We start with a helical minibinder of 92 residues, modelled with its first and third helices lying against its target, a bacterial endonuclease. Every structure and effect described here was computed, and none was measured.

Here is the target sequence: MRAYCVYIIASRSRVIYVGVTNDIVRRVDEHKRGLIPGFTTKYHVTRLVHFEQFANVRDAIAREKEIKGWGRARKIRLIEERNPVWEDLAHLWRGEPQRSS

And here is the starting design: SAREERDENIVKMFIAFALQILMNIIQEVRRKGPPRSEKEVEKYVKKLKRKLKKLLKKFKKYKVDAKSERKQRKLVRNVTRSLRRGLRKPIQ

Backbone model:
Amino acid sequence: MRAYCVYIIASRSRVIYVGVTNDIVRRVDEHKRGLIPGFTTKYHVTRLVHFEQFANVRDAIAREKEIKGWGRARKIRLIEERNPVWEDLAHLWRGEPQRSS
Amino acid sequence: SAREERDENIVKMFIAFALQILMNIIQEVRRKGPPRSEKEVEKYVKKLKRKLKKLLKKFKKYKVDAKSERKQRKLVRNVTRSLRRGLRKPIQ
Repeated sequence: MRAYCVYIIASRSRVIYVGVTNDIVRRVDEHKRGLIPGFTTKYHVTRLVHFEQFANVRDAIAREKEIKGWGRARKIRLIEERNPVWEDLAHLWRGEPQRSS
Repeated sequence: SAREERDENIVKMFIAFALQILMNIIQEVRRKGPPRSEKEVEKYVKKLKRKLKKLLKKFKKYKVDAKSERKQRKLVRNVTRSLRRGLRKPIQ
């Protein structure tokens, strides 16, 4: 079974990036290691703050496009509906080497 | 090795499903309103634990190595702790 994921990553200053992937663990690792040239590496956008999984790639792409079309305030509302403290969800599998709060 | 890569991919799939279970429960909480007591918090935590235990059982068929099984169990503990901590925080 394949899992298609729409995700939101953020910097500590809450610069936001919306993406889609079929391998969330690898994609988040790539962001954190700075392996993706461009915006997210330049602004240190590496913290996984939101996650949605889909069985169908078309649904994931449609959702990504929907979220990307929102203004910043609406994206923040989505994040804060499930993650009001903007915790880095990747720590759930990578561990928490230090407390952030 | 091909076996290590297979087991790593299975762990990655487990992580994705465990995250989805967590996010589904959080979404339910947001729609129904925050829990009003420690008893209600523990009800959601028990629901999460049951779903994660079922997920572990389904993944036993892949017979991943001991290292990978430990990663799956550690994730279950981390997800459970994250939910409990999140449910005890005030919501505006």

Helix 1 supplied most of the interface. Its K12 formed a salt bridge with target D23, I15 and L19 met a hydrophobic patch around target W93, and M23, I26 and Q27 gathered around target R82. From helix 3, L75 and N78 reached target L92. Each variant was compared with the best design up to that point, the working design.

The first variant combined I15L, M23L and R85K. I15 had rested against target V25 and W93, and M23 against target R82, while R85 in helix 3 had no steady partner. Predicted affinity was much lower, and the binder could not be placed reliably. These mutations preserved chemical character, so side-chain shape may have mattered, but none can be blamed individually.

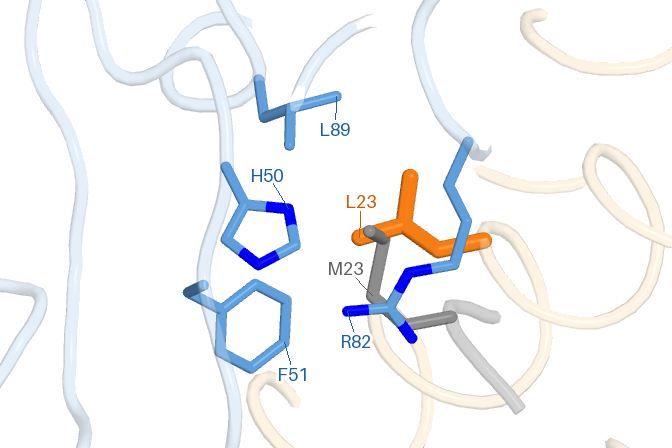
M23L near target H50, F51, R82 and L89, with the old side chain gray, the new one orange and target residues blue. Dashes in these pictures mark polar contacts in a single prediction; the text follows the consensus of the predictions, so the two can differ.

Next, V79A shortened a helix 3 residue that only grazed target L92. This was predicted to impair binding. No dependable model of the complex emerged, but the valine may have supplied packing that alanine was too small to provide.

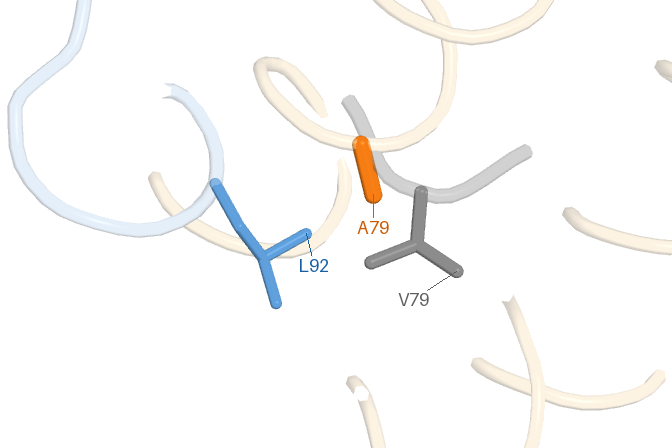
V79A beside target L92.

V79W replaced the same valine, at the edge of target L92, with a large aromatic side chain. It was predicted to be severely damaging, and the binder's position was again uncertain. Together, the two variants suggest a space suited to a medium-sized residue.

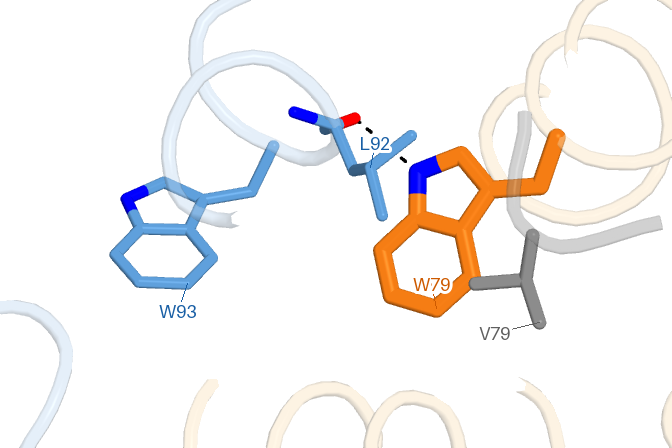
V79W with target L92 and W93.

On helix 1, L22K put a positive charge where leucine had lightly brushed target L92. Predicted affinity was higher, and this became the working design. The lysine formed a salt bridge with target E87, probably making better use of a position between hydrophobic and acidic surfaces. Nearby, L19 gained contact with target L92, and M23 with target H50 and F51, although F17 left target M1 and R30 lost a hydrogen bond to the target backbone.

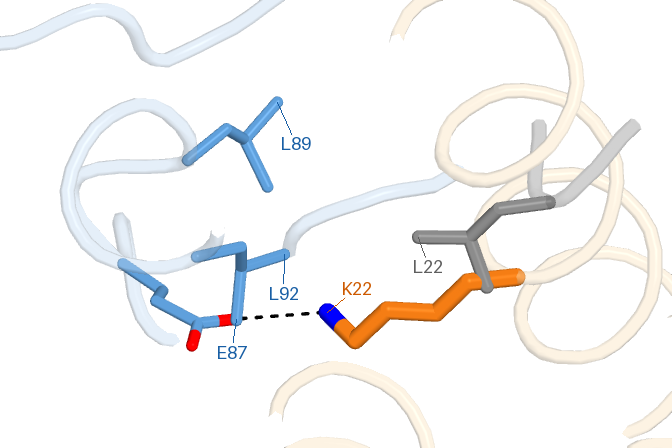
L22K among target E87, L89 and L92.

K22Q then exchanged that lysine, the partner of target E87, for a neutral polar residue. The mutation was predicted to impair binding greatly. There was no reliable complex to inspect, but glutamine offers neither lysine's charge nor leucine's hydrophobic surface, which may explain the result.

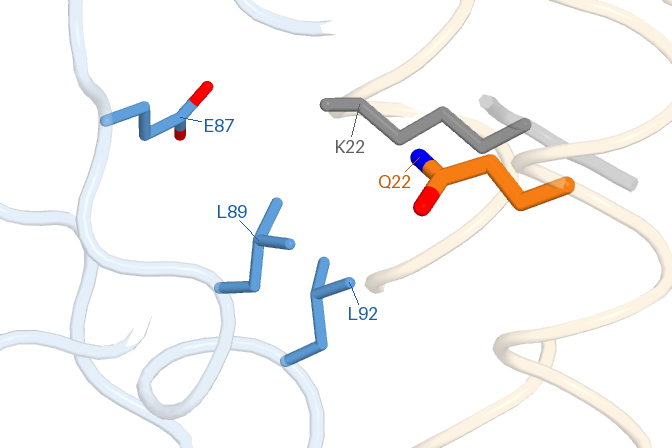
K22Q with target E87, L89 and L92.

Q20T shortened a helix 1 side chain that by now only skimmed target F51, E52, Q53 and R82. Predicted affinity was much higher, and the mutation was carried forward. Threonine made a hydrogen bond to target Q53, while R30 lost contact with target E81. A compact polar residue may have fitted here more readily than a long, flexible one.

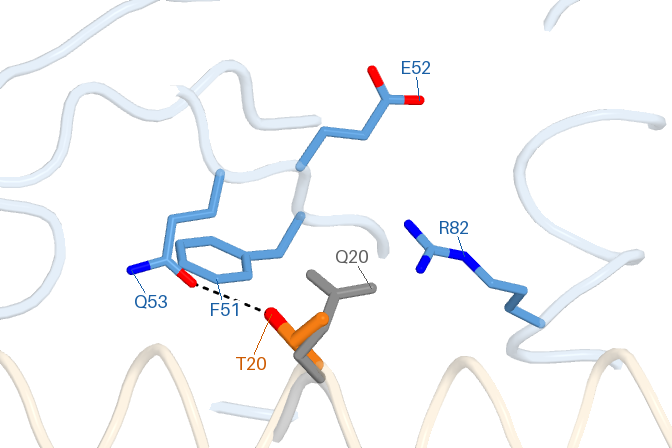
Q20T facing target F51, E52, Q53 and R82.

Near the end of helix 3, P90L replaced a proline that had no consistent contact with the target. It was predicted to be tolerated, with essentially no change, and the working design kept proline. The leucine reached target P84, but that peripheral contact apparently added little.

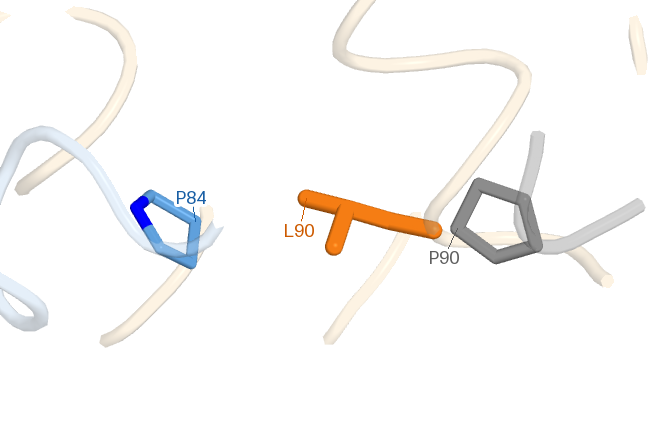
P90L beside target P84.

M23W enlarged a helix 1 residue nestled among target H50, F51, R82 and L89. This was predicted to be highly damaging, and no convincing bound arrangement was found. A flexible methionine can bend into a recess that a rigid indole ring would probably overfill.

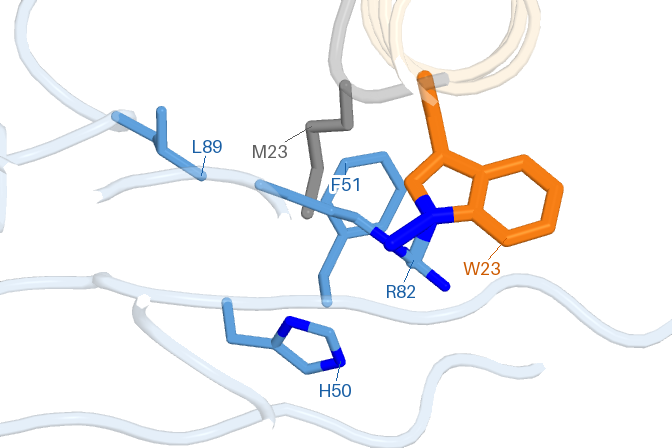
M23W among target H50, F51, R82 and L89.

With I15E, an acidic side chain took the place of the isoleucine lying against target V25 and W93. The variant had far lower predicted affinity. Its placement was unresolved, but burying a charge against those nonpolar residues would likely be costly.

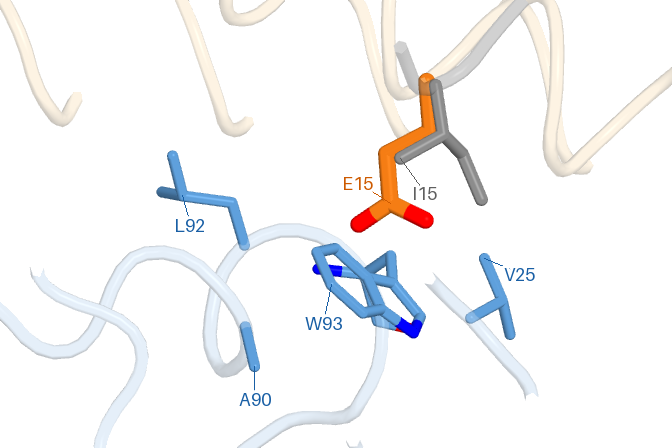
I15E laid onto the earlier design's pose, with target V25, A90, L92 and W93.

Over on helix 3, G86V added a side chain where glycine had made no lasting contact. It was predicted to improve binding greatly and joined the working design. The valine packed against target V85, and binder S82 gained contact with target L92, though M23 lost target H50. The gain may reflect both new hydrophobic packing and a steadier helix without glycine.

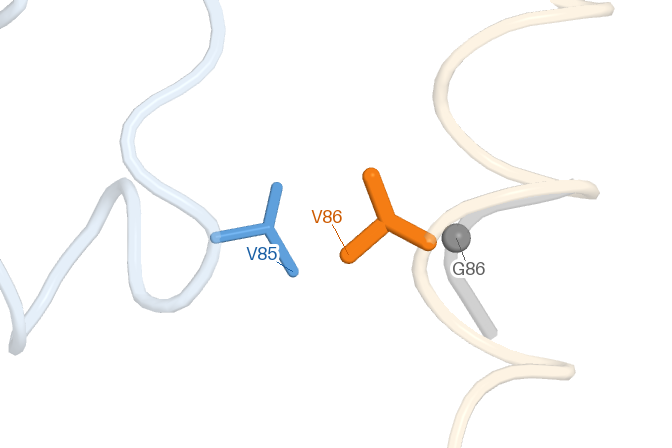
G86V beside target V85.

The next variant brought together I21E, L75A and N78R. I21 in helix 1 had no regular target partner, L75 touched target L92 and W93, and N78 both packed against target L92 and hydrogen-bonded to its backbone. The combination was predicted to be very damaging. Neither E21 nor A75 engaged the target, and R78 still touched target L92 but lacked the hydrogen bond. A looser hold by helix 3 is a plausible cause, although the effects cannot be separated.

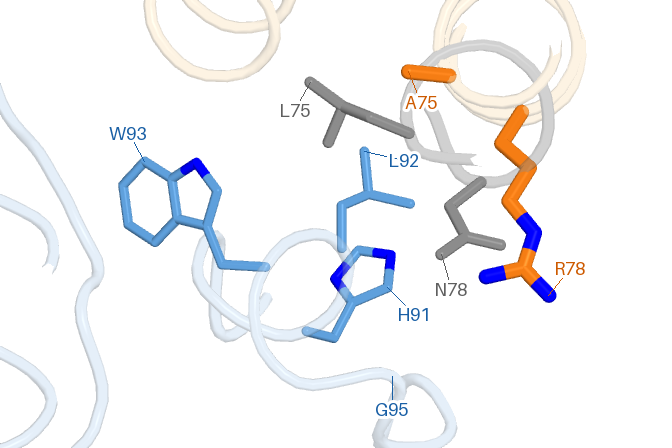
N78R and L75A near target H91, L92, W93 and G95.

Another variant combined L19V, K22F and N78L. L19 had packed against target F51, L89, L92 and W93, K22 had paired with target E87, and N78 had bonded to the backbone of target L92. Predicted affinity was lower. V19 kept the same neighbours, F22 met target L89 and L92, and L78 met target W93. Binder R85 now paired with target E87, while S82 lost its hydrogen bond there. Perhaps the new contacts could not make up for the original polar ones.

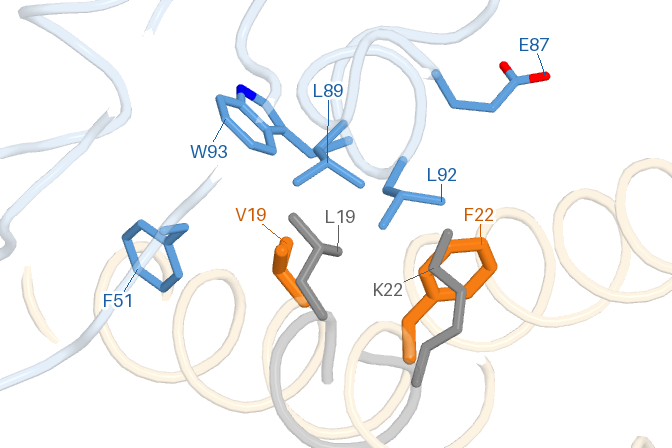
L19V and K22F with target F51, E87, L89, L92 and W93.

Further along helix 1, I26Y introduced an aromatic ring where isoleucine had touched target R82 and P84. This was predicted to impair binding severely. Tyrosine kept both partners and added target E81, so the contacts alone do not explain the loss.

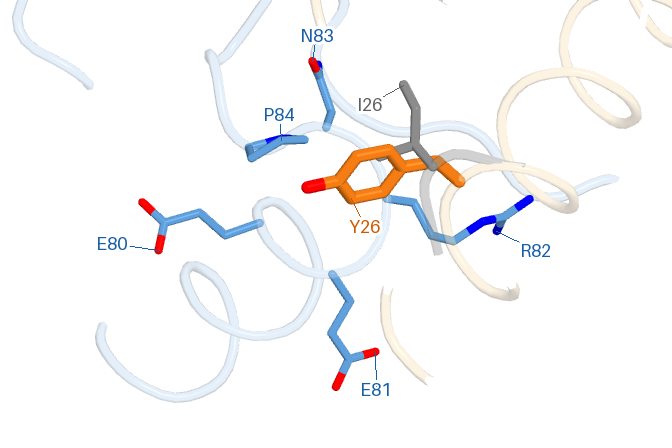
I26Y alongside target E80, E81, R82, N83 and P84.

One position later, Q27V replaced a glutamine lying against target R82. Here predicted affinity was lower. Valine still touched that arginine, but hydrogen bonds from T20 to target Q53 and from N24 to target R82 disappeared. The glutamine may have helped keep these neighbouring polar groups aligned.

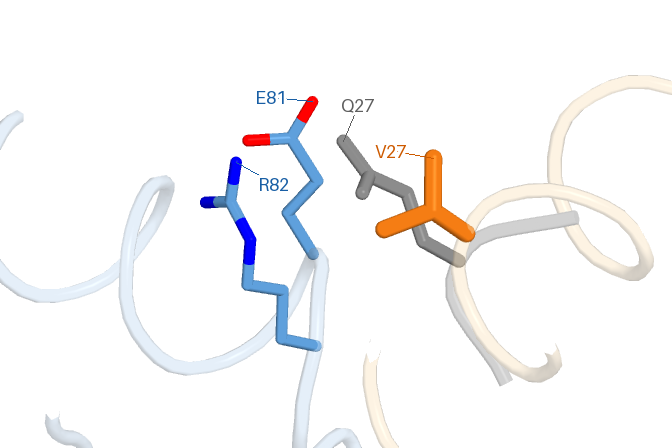
Q27V near target E81 and R82.

Then A16V and P35L were combined with P90L. A16 in helix 1 had contacted target F51 and Q53, whereas neither P35, in a loop, nor P90 had a steady partner. The set was predicted to be advantageous, and all three were kept. V16 packed against target Q53 and L90 against target P84, while L35 stayed out of the interface and T20 lost its hydrogen bond. Since P90L alone had been neutral in an earlier design, the gain may have come from the other mutations or from the combination.

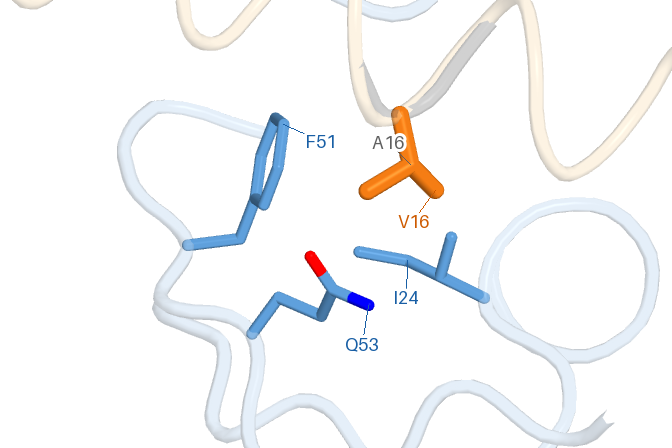
A16V with target I24, F51 and Q53.

L19F enlarged the helix 1 leucine seated among target F51, L89, L92 and W93. The change was predicted to impair binding, so leucine stayed. Phenylalanine kept all those partners, and V16 gained target C5. The contacts offer no clear explanation, though the flat ring may have fitted less comfortably.

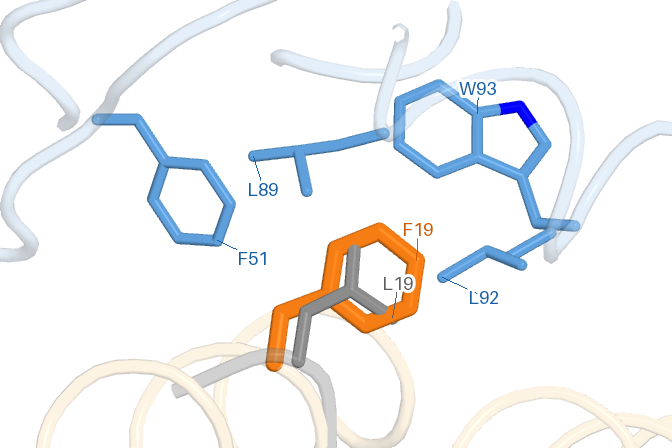
L19F among target F51, L89, L92 and W93.

The best design overall thus carried A16V, Q20T, L22K, P35L, G86V and P90L, and its predicted affinity was much higher than that of the starting design.

Here is its sequence: SAREERDENIVKMFIVFALTIKMNIIQEVRRKGPLRSEKEVEKYVKKLKRKLKKLLKKFKKYKVDAKSERKQRKLVRNVTRSLRRVLRKLIQ

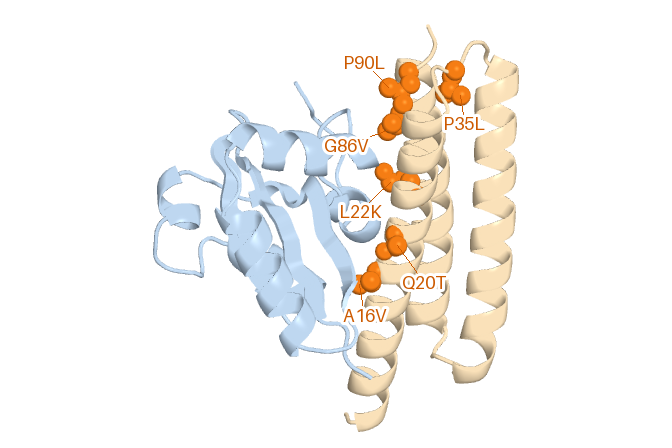
The final complex, with the target pale blue, the binder pale orange and side chains that differ from the start as orange spheres.

So what did this target want from a binder? The predictions favored moderately sized hydrophobic side chains along helix 1: I15 against target V25 and W93, L19 in the patch around target F51 and L92, and M23 and I26 beside target R82. Around that core they favored a positive charge at binder position 22 for target E87, a compact threonine at 20 and glutamine at 27. On helix 3, they favored valines at 79 and 86, facing target L92 and V85, and keeping L75 and N78, though those two were changed only in combinations. They argued against large aromatics at binder positions 19, 23, 26 and 79, against an acid at 15, and against shrinking V79 or removing the charge of K22.